# Nanobody variants against phosphoribosyl-ATP pyrophosphatase

The target was phosphoribosyl-ATP pyrophosphatase from Planctomycetota: MPEDDVLNRLMSEIHNKAAQLPEKSYTTHLIRGGVEKMGAKILEEAAEVVDAAEKSTASDNDHLVYEACDVLYHLWVLLGSRGVTVDDLRRELQRREGTSGLEEKASRKAPDAT

The starting nanobody, numbered sequentially along its chain, was: QVQLVESGGGLVQAGGSLRLSCAASGFTVSNSPMAWYRQAPGKQRELVAAIFKKDDTMYADFVKGRFTISRGNAKNTVYLQMNSLSVEDTAVYYCATMLHPNYDFNFDYWGQGTQVTVSS

All structures and binding effects described here were predicted by computation, and none was measured at the bench.

## 1. F105L

The first mutation, F105L, replaced a CDR3 ring that lay against target K24, S25 and Y26. It seemed to help predicted binding, and the mutant became the incumbent, the best design so far. Leucine kept K24 and S25 but gave up Y26, so a smaller hydrophobic group may have fitted this loop more comfortably.

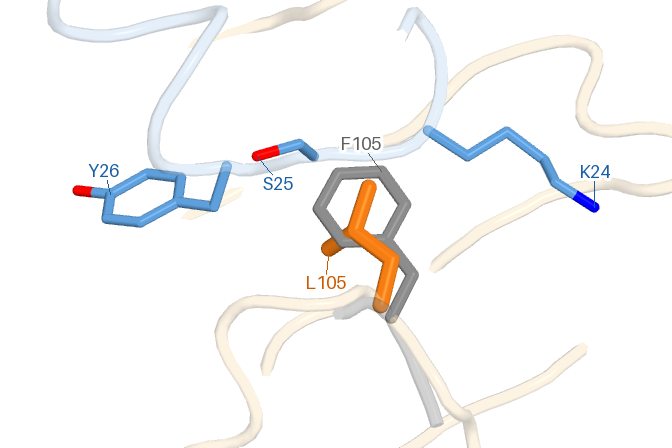
F105L beside target K24, S25 and Y26, with the old side chain in gray, the new one in orange and target residues in blue. Here and below, any dashes link polar atoms that lie close in one sampled model; a bond that most other predictions lack is treated as absent in the text.

## 2. F52V

F52V shortened a CDR2 side chain that rested on target Y26 and H29. Our calculations indicated that it strongly disfavored complex formation, and F52 stayed. The mutant could not be placed reliably on the target, perhaps because valine was too short to span the two rings.

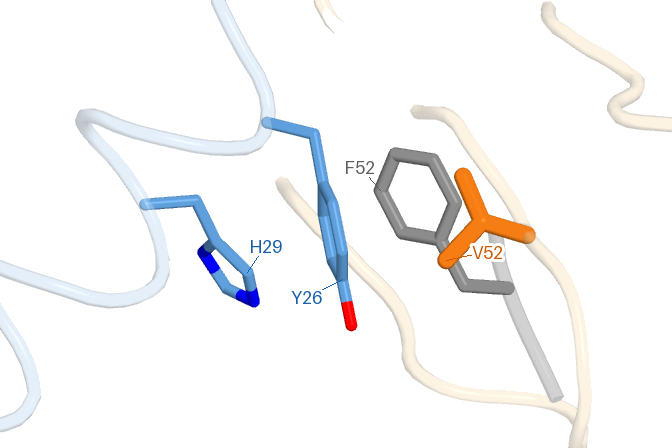
F52V with target Y26 and H29.

## 3. F52L and K53P

This mutant paired F52L, at the same contact with target Y26 and H29, with K53P, which replaced a lysine salt-bridged to target E45 and E48. Predicted affinity turned out far lower, and neither mutation was kept. No trustworthy binding geometry emerged. Losing the ring, losing the charge or constraining CDR2 with proline could each have been responsible.

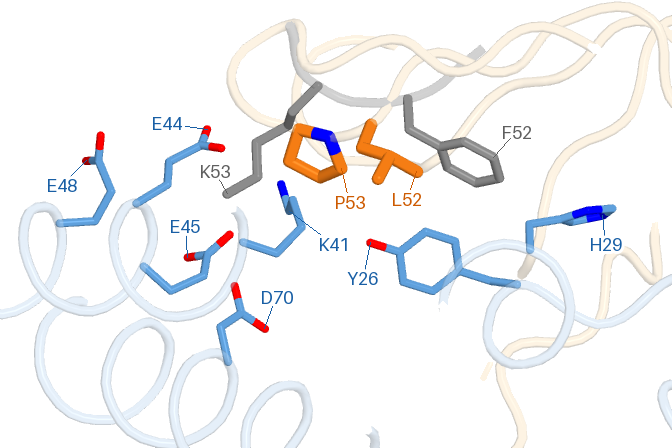
F52L and K53P among target residues including Y26, H29, E45 and E48.

## 4. Y103H

Y103H altered a CDR3 tyrosine that touched target Y26 and Y73, hydrogen-bonded to D70 and paired backbone to backbone with Y26. Relative to the incumbent, modelled binding deteriorated, so tyrosine remained. The nanobody shifted, keeping the backbone pairing and the Y73 contact and adding a backbone hydrogen bond to target K17. That apparently did not repay the smaller ring's loss of the Y26 packing and D70 bond.

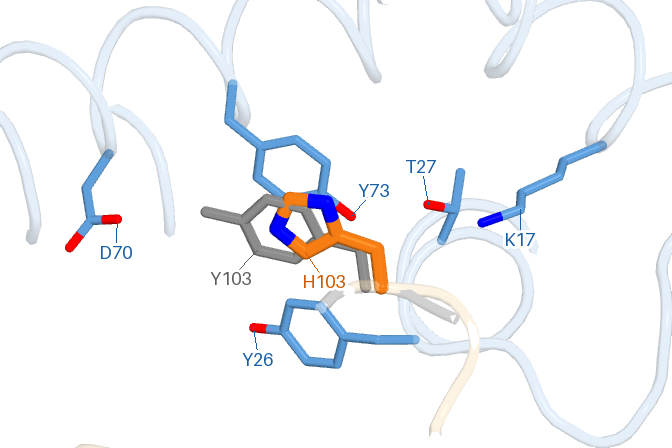
Y103H with target K17, Y26, T27, D70 and Y73.

## 5. D104Y

D104Y removed a CDR3 carboxylate that formed a salt bridge with target K17 but also sat near the acidic E13. The change seemed to hurt predicted binding and was dropped. Tyrosine lay against E13, the bridge was gone, and neighboring binder Y103 lost its backbone bond to target Y26. Those losses probably outweighed any relief from charge repulsion.

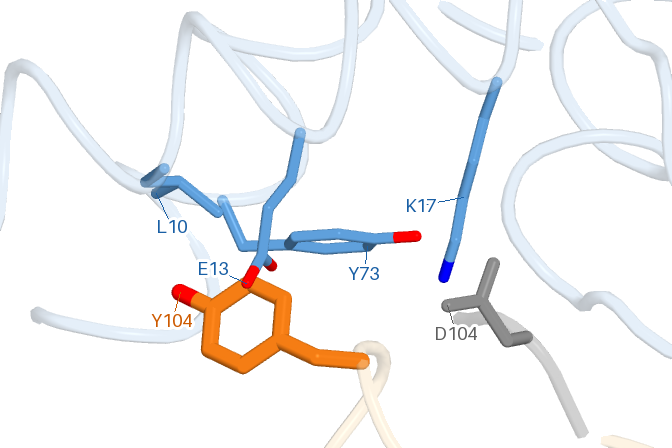
D104Y with target L10, E13, K17 and Y73, the old binder superposed on the new pose.

## 6. L105G

L105G took away the side chain that covered target K24 and S25. The calculations indicated that this disfavored the complex, and leucine was retained. Glycine made no lasting contact, although binder M58 now reached target K24. Lost packing and a more flexible CDR3 were both plausible costs.

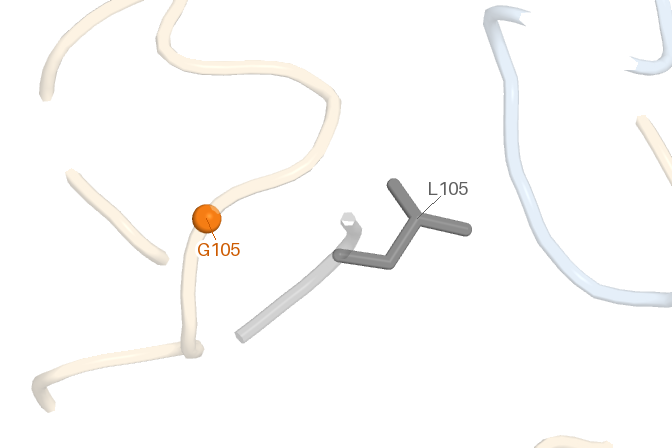
L105G, with the old binder superposed on the new pose.

## 7. P33W and K53R

P33W changed a CDR1 proline with no persistent target contact, while K53R changed the lysine paired with target E45 and E48. Computed affinity came out far higher, and both mutations entered the incumbent. Tryptophan settled against target Y26. Arginine formed salt bridges with target E45, E48, E67 and D70, plus a backbone hydrogen bond to K41. Its broad guanidinium group likely suited that acidic cluster, and the indole likely buried more surface, but this mutant could not apportion the gain.

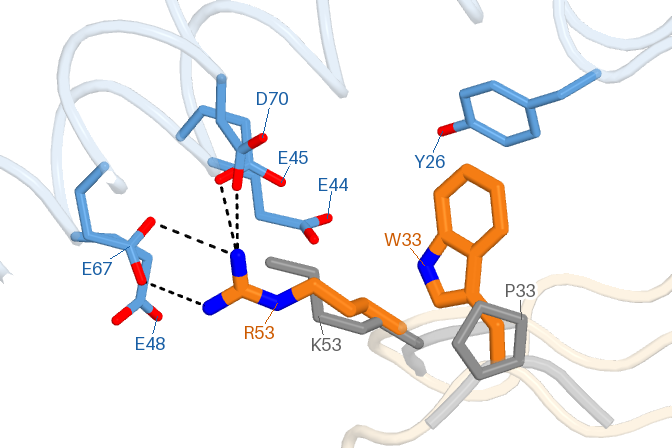
P33W and K53R with target Y26, E44, E45, E48, E67 and D70.

## 8. W33I

W33I exchanged the indole on target Y26 for a short, branched side chain. Against the incumbent, predicted binding deteriorated sharply, and W33 stayed. Isoleucine found no stable contact with the target. Since R53 was still present, the result suggested that tryptophan's reach to Y26 mattered in itself.

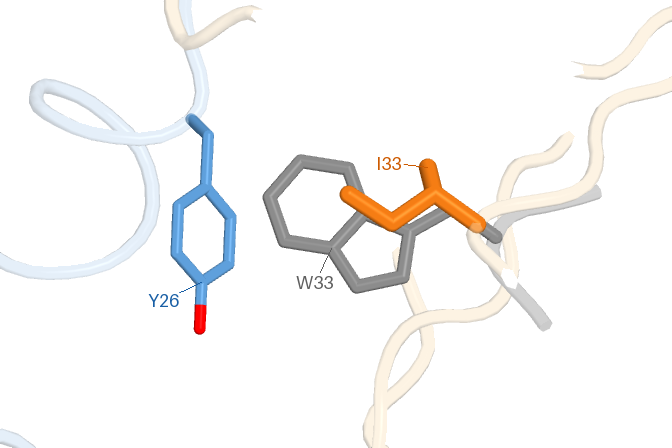
W33I beside target Y26.

## 9. M58Q

M58Q put an amide in place of the CDR2 methionine that leaned on target H29. In the model it appeared to hurt binding, and it was not kept. Glutamine still touched H29, so the contacts alone did not explain the loss. A polar group may have been costlier to bury there.

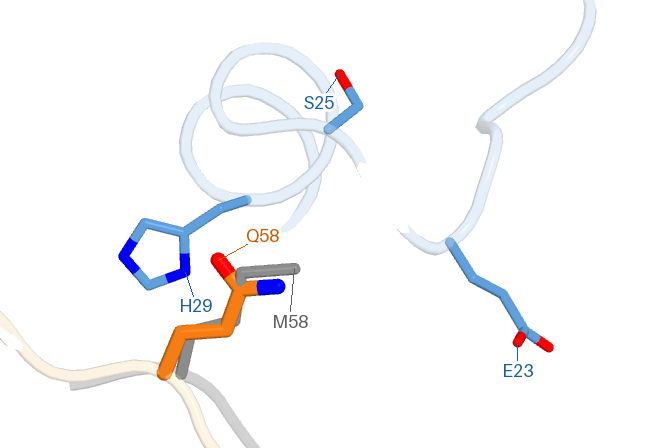
M58Q with target E23, S25 and H29.

## 10. T57H

T57H enlarged a CDR2 residue that only grazed target H29. Our calculations found it roughly neutral toward complex formation, and the incumbent kept threonine. Histidine made equally marginal contact, as one would expect at the edge of an interface.

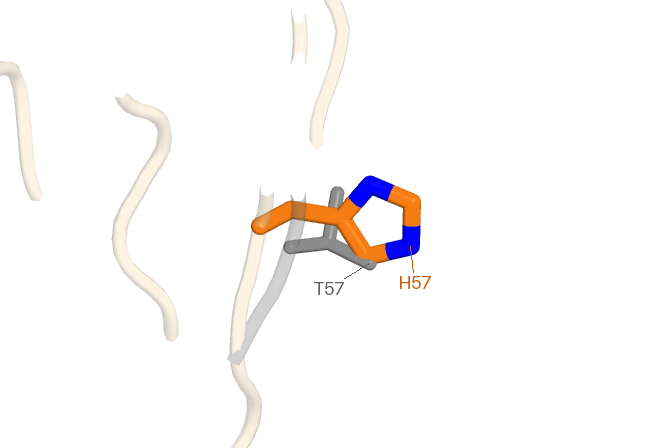
A close view of T57H.

## 11. Y103F

Y103F removed only the hydroxyl from the residue that packed against target Y26 and Y73 and shared a backbone bond with Y26. Predicted affinity proved lower, and tyrosine stayed. Phenylalanine preserved all those contacts, leaving the cause unclear. The hydroxyl had reached target D70 in an earlier model, hinting at a polar role, but that bond was not seen in this incumbent.

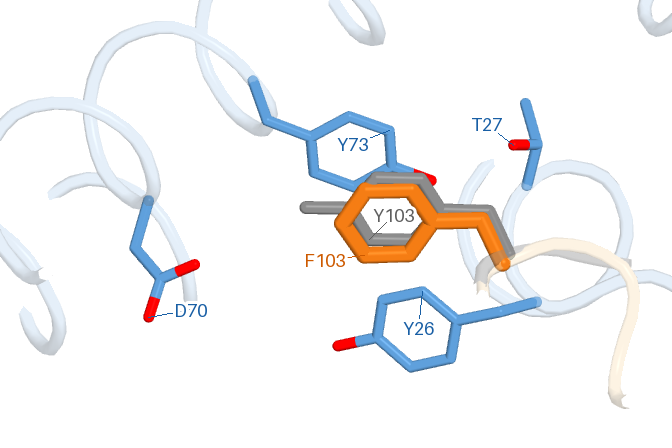
Y103F with target Y26, T27, D70 and Y73.

## 12. H100R

H100R replaced a CDR3 histidine that just brushed target Y66. Compared with the incumbent, computed binding improved, and the mutation was carried forward. Arginine also scarcely touched Y66, so no direct contact accounted for the gain. Longer-range attraction to the target's acidic residues was one possibility.

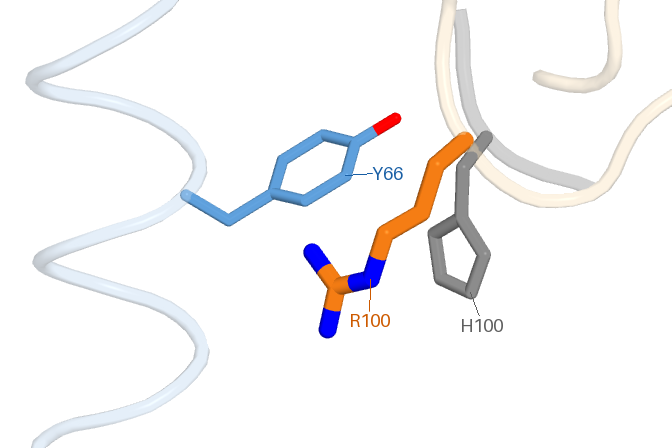
H100R beside target Y66.

## 13. L99M

L99M changed the adjacent CDR3 residue, also in only glancing contact with target Y66. It seemed to matter little for predicted binding, so leucine remained. Methionine was just as peripheral, and the two similarly sized hydrophobic groups were probably interchangeable here.

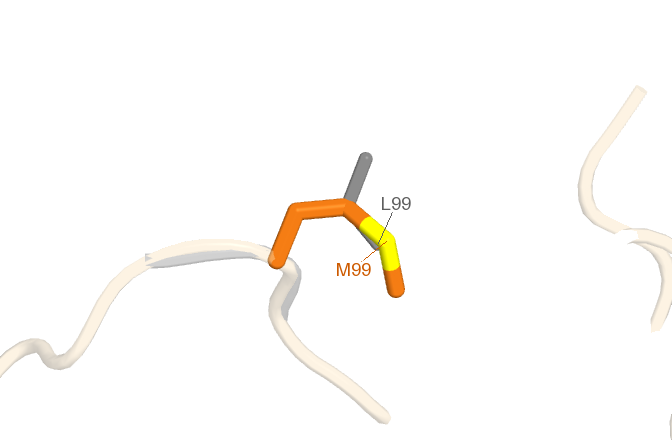
A close view of L99M.

## 14. K54H

K54H replaced a CDR2 lysine that lay along target E44 and formed a salt bridge with E48. The calculations indicated little effect on complex formation, and lysine was retained. Histidine kept the E44 packing and hydrogen-bonded to E48, suggesting that a polar partner could stand in for a full charge.

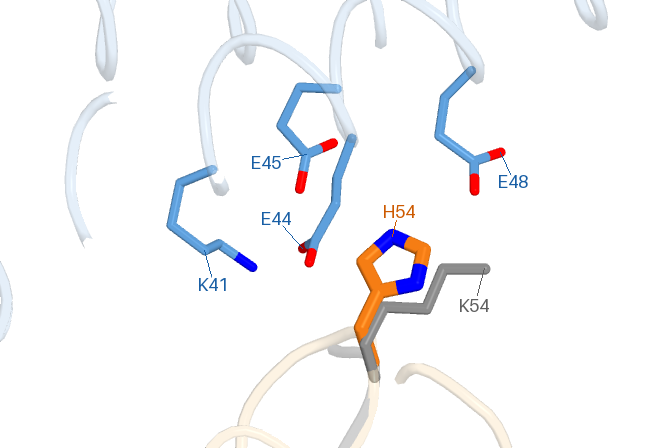
K54H with target K41, E44, E45 and E48.

## 15. F52L and K54Y

Here F52L removed the ring on target Y26 and H29, and K54Y replaced the lysine on target E44 and E48. Modelled affinity turned out much lower, and both were discarded. Leucine held Y26 but lost H29, while tyrosine packed against E44 and hydrogen-bonded to E48. Elsewhere, binder Y103 gained a hydrogen bond to target D70, and framework Y37 lost target K24. Because histidine had made similar contacts at position 54 without harm, F52L was the likelier cause, though it was never tested alone.

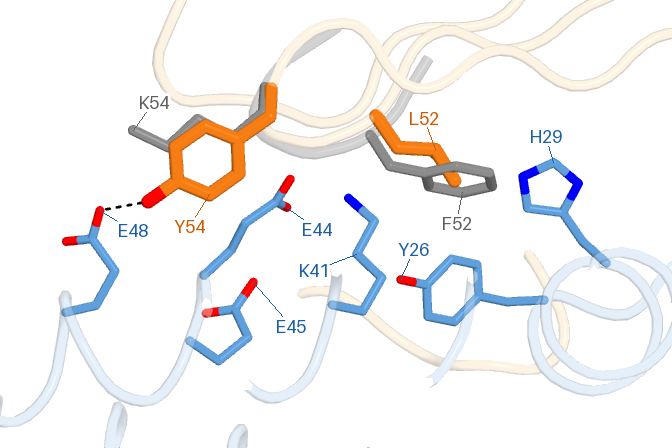
F52L and K54Y among target residues including Y26, H29, E44 and E48.

## 16. Y103W

Y103W introduced a larger ring where tyrosine met target Y26 and Y73. Relative to the incumbent, predicted binding weakened, and tyrosine again stayed. Tryptophan kept Y73 and the backbone bond to Y26, but traded packing on Y26 for target L10. With histidine and phenylalanine also disfavored, the site appeared to prefer tyrosine's combination of shape and hydroxyl.

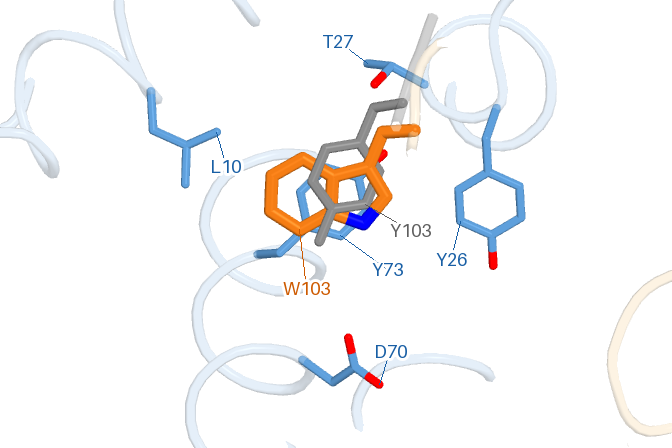
Y103W with target L10, Y26, T27, D70 and Y73.

## 17. L105D

L105D placed a charge where leucine rested on target K24 and S25. It seemed to hurt predicted binding badly and was rejected. Aspartate formed a salt bridge with target K17, touched S25, and hydrogen-bonded to both S25 and the Y26 backbone. Binder L47 and M58 picked up target K24 and S25, respectively, and binder Y103 gained a backbone bond to K17. However, Y103 lost both its packing and its backbone pairing with Y26, and binder Y37 lost K24. The new polar network had probably displaced more valuable interactions.

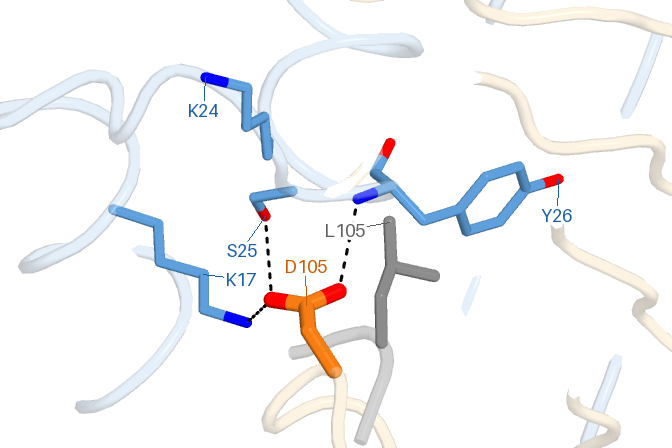
L105D with target K17, K24, S25 and Y26.

## The final design and the target's preferences

The best design in the series carried P33W, K53R, H100R and F105L. Its interface was modelled with confidence, and it was predicted to bind far better than the start.

Its sequence was: QVQLVESGGGLVQAGGSLRLSCAASGFTVSNSWMAWYRQAPGKQRELVAAIFRKDDTMYADFVKGRFTISRGNAKNTVYLQMNSLSVEDTAVYYCATMLRPNYDLNFDYWGQGTQVTVSS

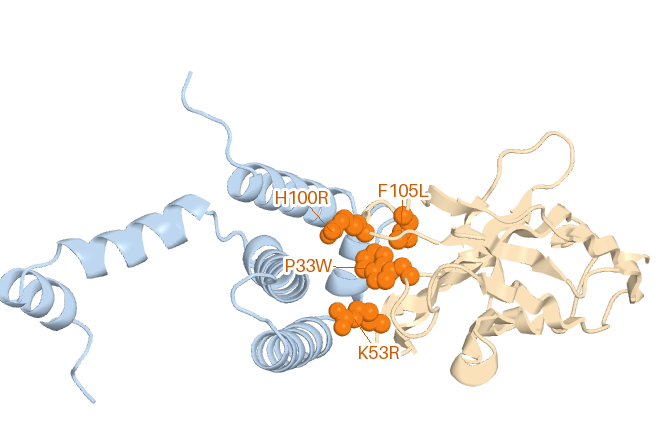
The whole final complex, with the target in pale blue, the binder in pale orange and side chains differing from the start as orange spheres.

The predictions favored aromatic side chains around target Y26: tryptophan at binder position 33, phenylalanine at 52, which also reached target H29, and tyrosine at 103, with its backbone paired to Y26. Beside these, they preferred leucine at 105 against the target's K24–S25 loop and methionine at 58 against H29.

On the charged surface, the favored design offered arginine at 53 to target E45, E48, E67 and D70, and aspartate at 104 to target K17. Lysine and histidine served about equally at 54, arginine was preferred at 100 for no clear structural reason, and positions 57 and 99 tolerated the substitutions tried.

The predictions argued against shrinking the aromatic residues, replacing Y103 even with another ring, or putting glycine or aspartate at 105. They also disfavored new contacts that came at the expense of the backbone bond between binder Y103 and target Y26.